# Designing a minibinder for a PIN family toxin

The target is a putative toxin-antitoxin system toxin component, PIN family, from an Elusimicrobiota bacterium.

Target sequence: MKKIVVDTNIFISALLGSKSCQQIYEFLKEDKFQLVISENLVTELKSTLILAKFEFTKEEIDELIEHVLQKAQKVESTVKIDICRDPKDNIIIECAIAGKADFIVTGDEDLLTLKSFRKIPIITPKKFLEIIS

Starting binder sequence: MSEEEKRLEEARKALRRFRRKIKKLRKEKLSKEKRRKKLRKLRKIYQQLAEDEEELDVPDDLAREYYEATQELIELFLEIYSE

Predicted structure:
């Protein structure tokens, strides 16, 4: 089973209607891959989704958070990475290293231009879906 | 021009119009509630763009433009609801 870290924006994208991100969320619920998440990424996910409660129902947001946390393997990040301008992007890389992820899945150009970090490929949702289907 | 190439060109144009609408809304001096209403209209447009992306086997450069537009929509969403 492939282990991945996803950019937390993938879940917001699914709520907004992205078909590839919705499919990734469905595959998470179907155990098609193992999600890896750190405490810092949990904090980032929750803070972003709190804002989404103004546009989506509380029940939708709470259910999404519950599924993600129920399915994810939690890891403790022990290294500090400071290669990206956005601290969120560094947190994603730190999580991937700690969890020995097979992929980082993101739509973020700053991460995608790296192509990989310590042999962990950084790929789009579309590419990831091609790999696991 | 093949039918597939014509559909890809139409998708690219629609995507770029969408991105311009996001940029315009970000600059407009509107009440928070009016901005939220326009955001909901943009979300409906995005739904159609997302269906087009799924239906078409878009090349990598267009796929990256789709993800850029998605990120821009997320940023606009967060800006509107964080104020």
């Amino acid at each position: 089973m492939k282990k991945i870290v996803v950019d937390t924006n993938i879940f917001i994208s699914a709520l907004l209607g992205s078909k590839s991100c919705q499919q990734i969320y469905e595959f998470l619920k179907e155990d098609k891959f193992q999600l890896v998440i750190s405490e810092n990424l949990v904090t980032e996910l929750k803070s972003t989704l709190i804002l989404a409660k103004f546009e989506f129902t509380k029940e939708e947001i709470d259910e999404l958070i519950e599924h993600v946390l129920q399915k994810a393997q939690k890891v403790e990040s022990t290294v500090k990475i400071d290669i990206c301008r956005d601290p969120k992007d560094n947190i994603i890389i730190e999580c991937a290293i700690a969890g020995k992820a097979d992929f980082i899945v993101t739509g973020d150009e700053d991460l995608l231009t790296l192509k990989s970090f310590r042999k962990i490929p950084i790929i789009t949702p579309k590419k990831f879906l091609e790999i696991i289907s | 021009m093949s039918e597939e190439e014509k559909r890809l060109e139409e998708a690219r144009k629609a995507l770029r119009r969408f991105r311009r609408k996001i940029k315009k809304l970000r600059k407009e001096k509107l009440s928070k509630e009016k901005r939220r209403k326009k955001l909901r209209k943009l979300r409906k447009i995005y739904q159609q763009l997302a269906e087009d992306e799924e239906e078409l086997d878009v090349p990598d450069d267009l796929a990256r433009e789709y993800y850029e537009a998605t990120q821009e929509l997320i940023e606009l969403f967060l800006e509107i609801y964080s104020e």

All structures and effects on binding described here are computed predictions, and none is a measurement.

## Round 1: L to K at position 78

What does L to K at position 78, in the binder's third helix, do? Predicted affinity is higher. The leucine rests against the target's T48 and L51, while the lysine keeps only L51, so these contacts leave the gain unexplained. The K78 design becomes the incumbent, the best so far and the base for the next substitution.

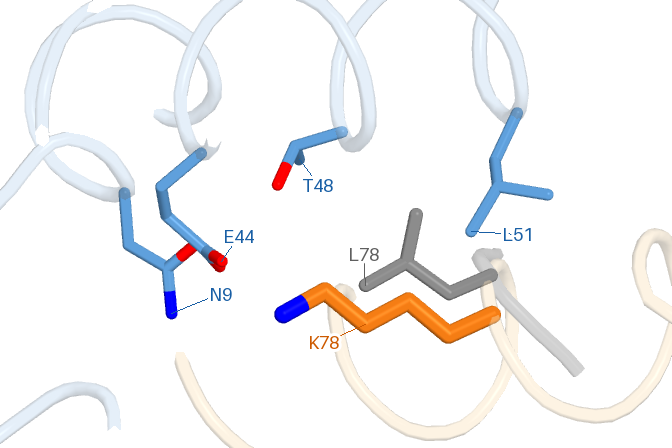
L to K at binder position 78 near target N9, E44, T48 and L51, with the old side chain gray, the new one orange and target residues blue. Only one of the repeated predictions is pictured each time, with dashes for its possible hydrogen bonds; the description keeps to bonds found in a majority of the models.

## Round 2: Q to M at position 47

How does Q to M at position 47, in the second helix, fare? Predicted binding is sharply reduced, and the incumbent stays. Either side chain only grazes the target's L16. Binder E51 loses a salt bridge to target K19, but little else accounts for so large a drop.

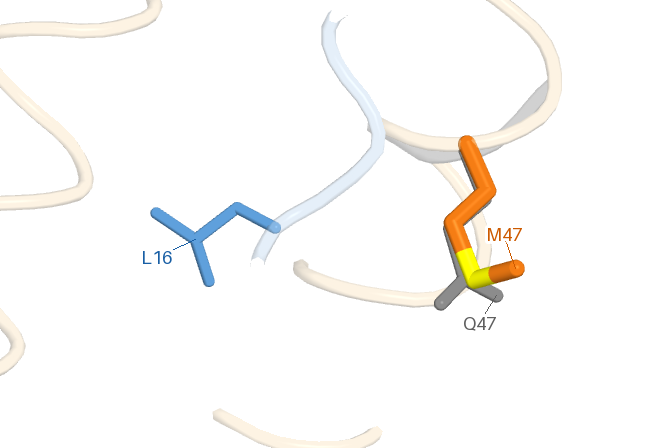
Q to M at binder position 47, with target L16.

## Round 3: E to Y at position 54

What about E to Y at position 54, further along that helix? It comes out ahead in the prediction and is carried forward. Both residues lie against the target's K19, where a ring may offer the lysine's long chain a broader surface. Binder E53 gains a hydrogen bond to target S20, and binder R64 and Q71 now meet target L112 and D108, although binder T70 leaves target S13.

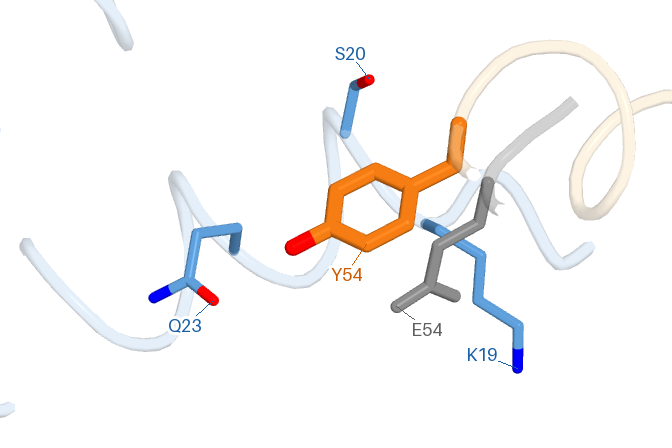
E to Y at binder position 54, with target K19, S20 and Q23.

## Round 4: Y to F at position 46

Does Y to F at position 46, in the second helix, make a difference? Predicted binding is essentially unchanged, so the incumbent keeps its tyrosine. Phenylalanine covers the target's L16 and S18 just as tyrosine does, and adds G17. The hydroxyl appears to contribute little.

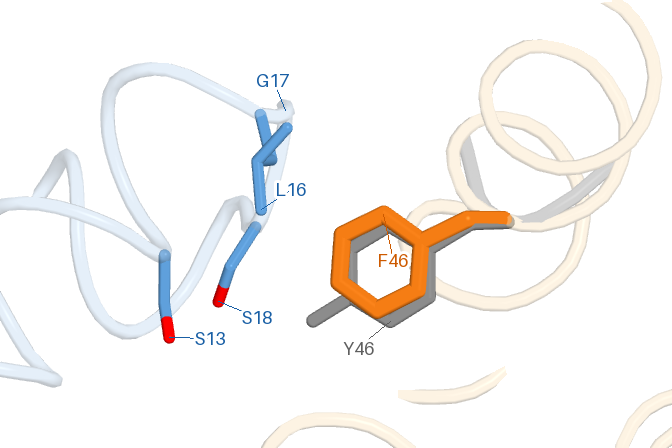
Y to F at binder position 46, with target S13, L16, G17 and S18.

## Round 5: Y to R at position 81

What follows from Y to R at position 81, near the end of the third helix? It is predicted to weaken binding and is dropped. Tyrosine lies against the target's L51, F54 and E55 and hydrogen bonds to E55. Arginine keeps L51 and F54 but, despite its positive charge, does not pair with E55. Binder R40 and R43 lose their salt bridges to that glutamate too.

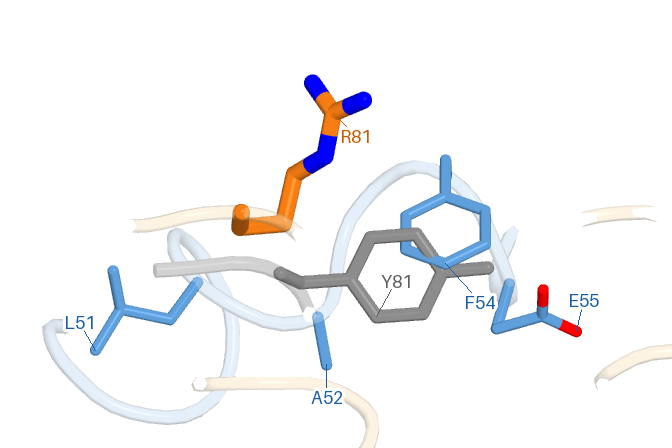
Y to R at binder position 81, with target L51, A52, F54 and E55.

## Round 6: S to M at position 82

And S to M at position 82, in the binder's tail? This falls far behind in the prediction, so serine stays. Both side chains touch the target's L51, but the contacts gained in round 3 with target S20, L112 and D108 disappear. The bulkier residue may shift how the whole binder sits.

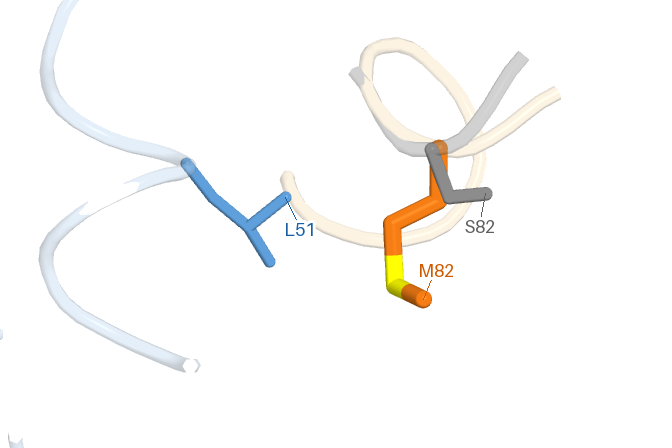
S to M at binder position 82, with target L51.

## Round 7: R to V at position 36, R to N at position 64, F to R at position 77

What happens with R to V at position 36, R to N at position 64 and F to R at position 77 together? Predicted affinity is much lower, and none is kept.

In the second helix, V36 gives up a faint contact with target F54. In the third, N64 loses the arginine's salt bridge to target E109 and its contact with L112. R77 trades the ring's packing against target L51, A52, E55 and F56 for contact with L16 and a salt bridge to E55, while binder R40 loses its own bridge to E55. The blame cannot be assigned to any one substitution.

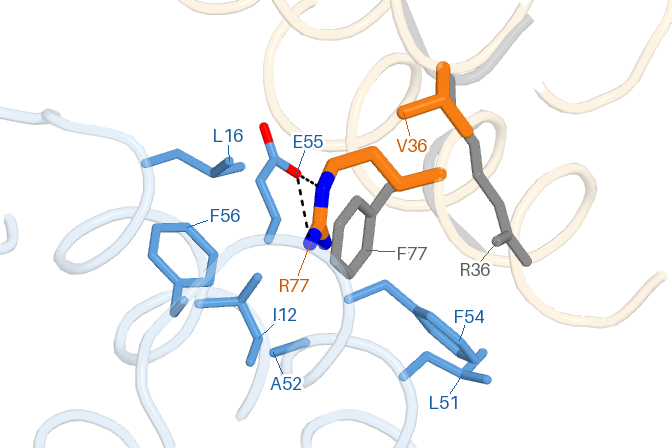
F to R at binder position 77 and R to V at position 36, with target I12, L16, L51, A52, F54, E55 and F56.

## Round 8: I to V at position 74

How does the third helix take I to V at position 74? Predicted binding is reduced, and isoleucine remains. Valine still meets the target's N9 and I12, but with one carbon fewer it probably fills the space less well. Binder F77 gains contact with target I12 and L16, while binder R43 loses a hydrogen bond to the backbone of target E55.

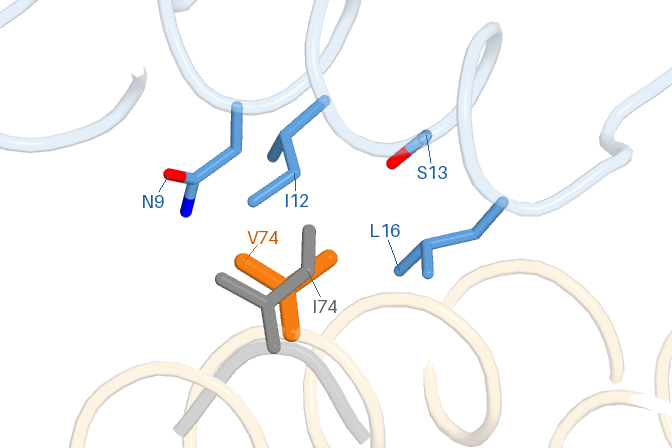
I to V at binder position 74, with target N9, I12, S13 and L16.

## Round 9: I to L at position 74

Then what of I to L at position 74? It is predicted to diminish binding greatly, and the incumbent stands. Leucine keeps the target's N9 and I12 and adds L16, yet the binder's contacts with target S20, L112 and D108 are lost. Leucine matches isoleucine in size but branches further from the backbone, which suggests that shape matters here.

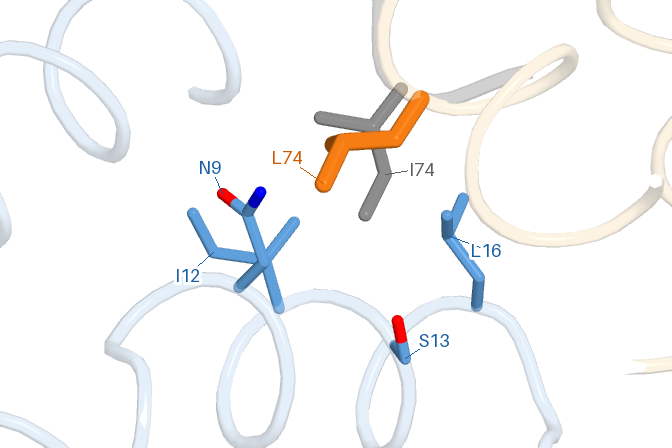
I to L at binder position 74, with target N9, I12, S13 and L16.

## Round 10: K to E at position 37, Y to R at position 67, K to L at position 78

Where do K to E at position 37, Y to R at position 67 and K to L at position 78 lead? Predicted affinity is about the same, so the incumbent is retained.

Position 37, in the second helix, stays clear of the target. In the third helix, Y67 lies against target G107, T124 and P125 and hydrogen bonds to the K126 backbone. Arginine keeps G107 and T124, exchanging the rest for L112 and a salt bridge to E109. Binder K78, which in the incumbent pairs with target E44 and touches T48, reverts to a leucine against T48 and L51. Gains and losses may be cancelling.

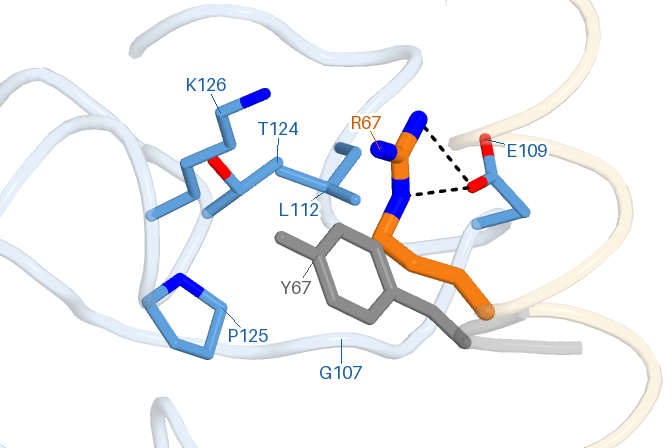
Y to R at binder position 67, with target G107, E109, L112, T124, P125 and K126.

## Round 11: Y to L at position 46, D to Q at position 60, Y to T at position 67

What is the effect of Y to L at position 46, D to Q at position 60 and Y to T at position 67? Predicted binding is severely reduced, and the set is discarded. The binder can no longer be placed reliably, so its new contacts are unknown. D60, in the third helix, only brushes target K126 in the incumbent. Removing the rings that cover target L16 and P125 seems the likelier cause, though no substitution is isolated.

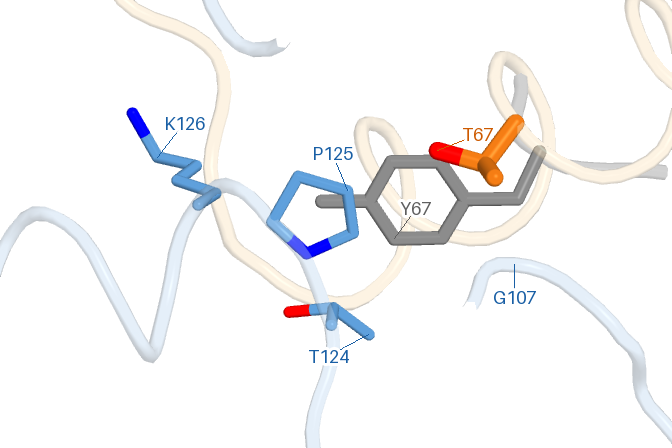
Y to T at binder position 67, with target G107, T124, P125 and K126.

## Round 12: I to R at position 74

How does I to R at position 74 compare? It comes out far behind in the prediction and is set aside. The modelled arrangement is too uncertain to read contacts from. A long, charged side chain plausibly fits poorly where isoleucine nestles against the target's N9 and I12.

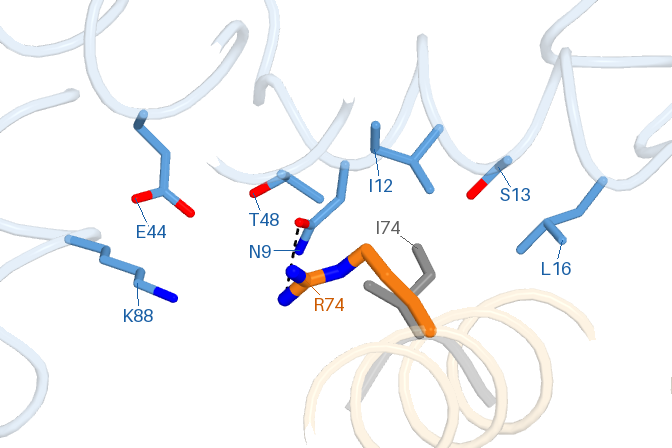
I to R at binder position 74, with target N9, I12, S13, L16, E44, T48 and K88.

## Round 13: F to I at position 77

What does F to I at position 77 bring? It is predicted to boost binding and joins the incumbent. Isoleucine keeps the target's A52 and E55, gives up L51 and F56, and reaches L16. Binder L39 and R43 settle against target E55 as binder R40 leaves it, and binder T70 returns to target S13. A smaller hydrophobic residue may let the helices seat more comfortably.

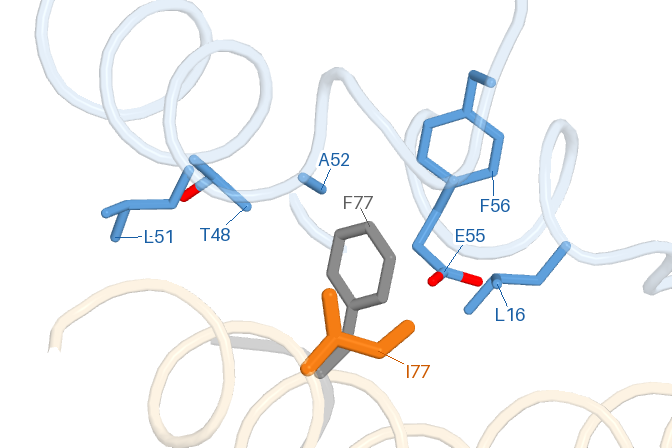
F to I at binder position 77, with target L16, T48, L51, A52, E55 and F56.

## Round 14: Y to F at position 46

With I77 in place, what does Y to F at position 46 do? Predicted affinity again holds about level, and tyrosine stays. Here tyrosine touches the target's L16, while phenylalanine spans L16, G17 and S18. Either ring seems to serve.

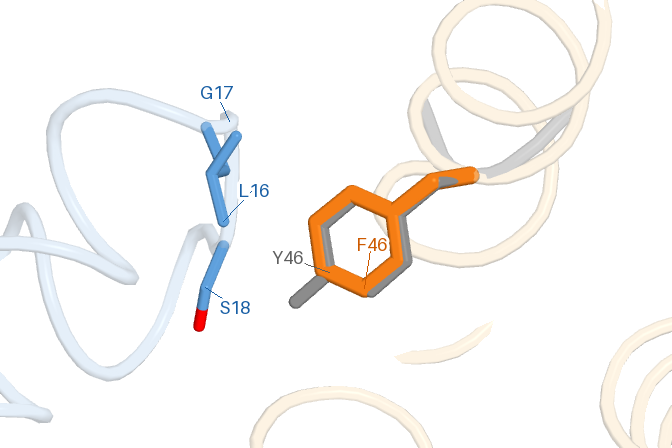
Y to F at binder position 46, with target L16, G17 and S18.

## Round 15: Y to L at position 81

What comes of Y to L at position 81? Predicted affinity is far lower, so it is not adopted. Leucine lies against the target's L51 and A52, abandoning F54, E55 and the hydrogen bond to E55. Taken with round 5, this suggests that the site favors a ring tipped with a hydrogen bond donor.

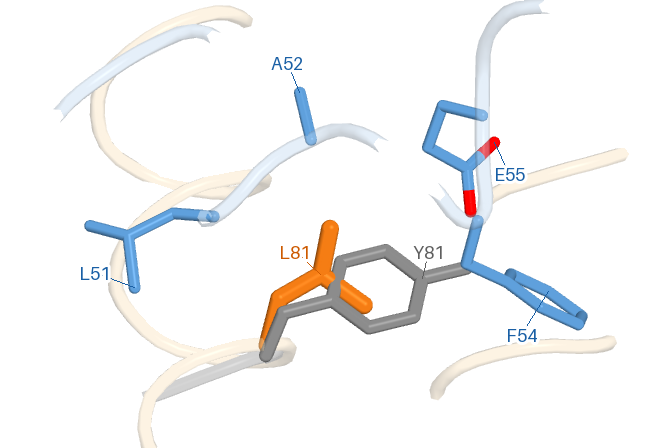
Y to L at binder position 81, with target L51, A52, F54 and E55.

## Round 16: L to A at position 39, R to K at position 43, Y to M at position 46

How does the second helix respond to L to A at position 39, R to K at position 43 and Y to M at position 46? Together they are predicted to weaken binding greatly, and the incumbent holds.

A39 hardly reaches target E55, which the leucine rests on. K43 keeps the arginine's hydrogen bond to the E55 backbone and adds target F56, but loses the salt bridge to E55. M46 only skims target L16. Further away, binder Y67 loses its hydrogen bond to the target's K126 backbone. Any of the substitutions could contribute.

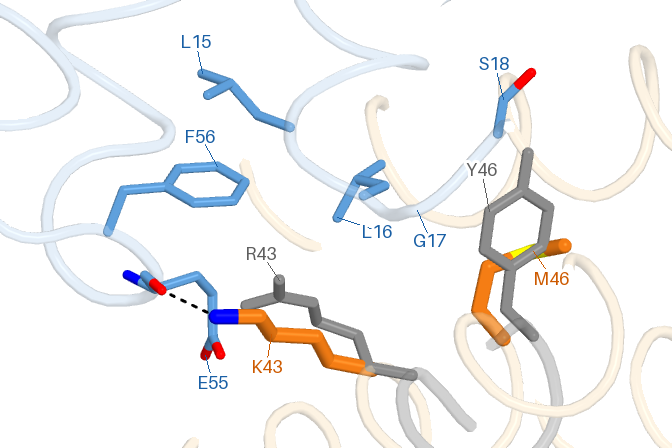
R to K at binder position 43 and Y to M at position 46, with target L15, L16, G17, S18, E55 and F56.

## Round 17: Q to R at position 71

Does Q to R at position 71, in the third helix, matter? Predicted binding is more or less unchanged, and glutamine remains. It hydrogen bonds to the target's N9 and G107 backbone and touches D108, whereas arginine merely brushes N9. Binder E68 gains a hydrogen bond to the backbone of target E109, which may compensate, though it also nears the negative D108.

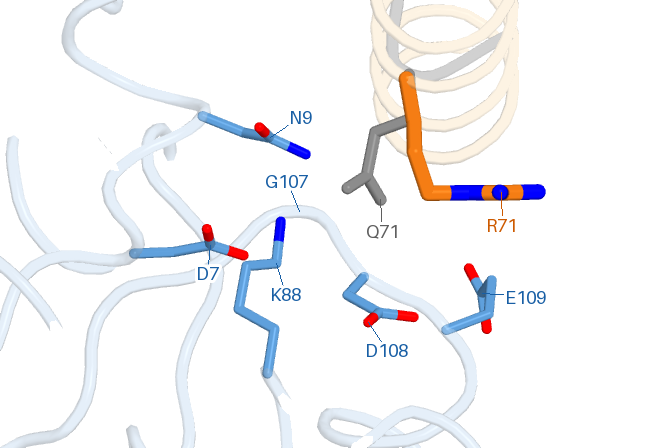
Q to R at binder position 71, with target D7, N9, K88, G107, D108 and E109.

## Round 18: Y to T at position 46

What about Y to T at position 46? Predicted affinity drops steeply, and tyrosine is kept. The short threonine scarcely reaches the target's L16, and binder D57 loses its salt bridge to target K126. Since phenylalanine is tolerated here, the ring's broad surface is probably what counts.

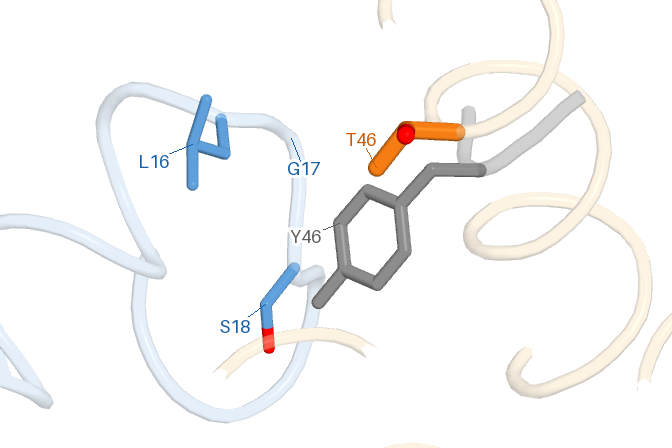
Y to T at binder position 46, with target L16, G17 and S18.

## Round 19: D to E at position 60, T to A at position 70, Q to N at position 71

How do D to E at position 60, T to A at position 70 and Q to N at position 71, all in the third helix, turn out? Predicted binding is improved, and all are carried forward.

In the incumbent, D60 forms a salt bridge to target K126 but sits near the similarly charged E130. The longer E60 instead lies against target T124 and hydrogen bonds to it. A70 has less contact with target S13 than threonine does, and N71 keeps only the hydrogen bond to target N9. Binder V58 regains a backbone hydrogen bond to target K126. Relief of charge repulsion may help, but the credit belongs to the set.

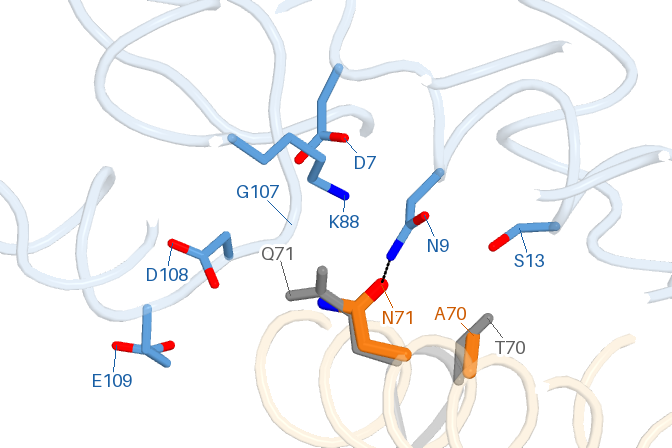
Q to N at binder position 71 and T to A at position 70, with target D7, N9, S13, K88, G107, D108 and E109.

## The best design and what this target wants

The round 19 design is the best overall. It carries Y54, E60, A70, N71, I77 and K78, has a confidently modelled interface, and comes out far ahead of the start in the prediction.

Final binder sequence: MSEEEKRLEEARKALRRFRRKIKKLRKEKLSKEKRRKKLRKLRKIYQQLAEDEYELDVPEDLAREYYEAANELIELIKEIYSE

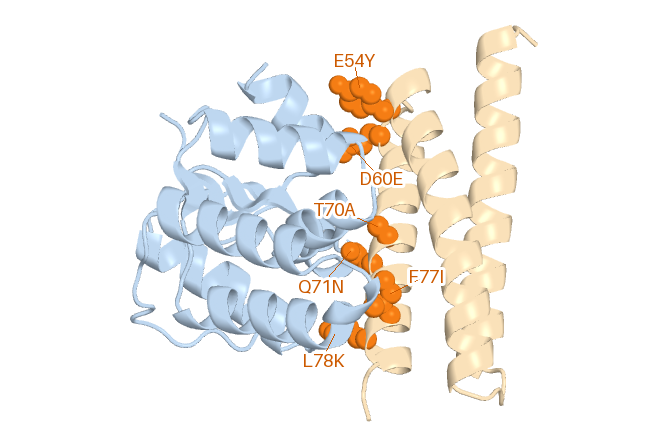
The whole final complex, with the target pale blue, the binder pale orange and side chains that differ from the start as orange spheres.

The predictions favor a closely fitted hydrophobic center. Binder position 74 prefers isoleucine against target N9, I12 and L16, and position 77 does better with isoleucine than phenylalanine near target A52. Aromatic rings suit the surrounding sites: tyrosine or phenylalanine at 46 over target L16, tyrosine at 54 beside target K19, and tyrosine at 81, hydrogen bonded to target E55.

Around the rim, the favored design pairs binder R43 with target E55, D57 with target K126, and R64 with target E109, and sets Y67 and E60 against the stretch around target T124. These choices are less certain, having been changed only in groups or not at all. Lysine is favored at 78, while 71 accepts varied polar residues.

The predictions argue against valine, leucine or arginine at 74, against losing the ring at 46 or 81, and against methionine at 47 or 82. Adding hydrophobic bulk or an opposite charge is not enough here unless the side chain also fits.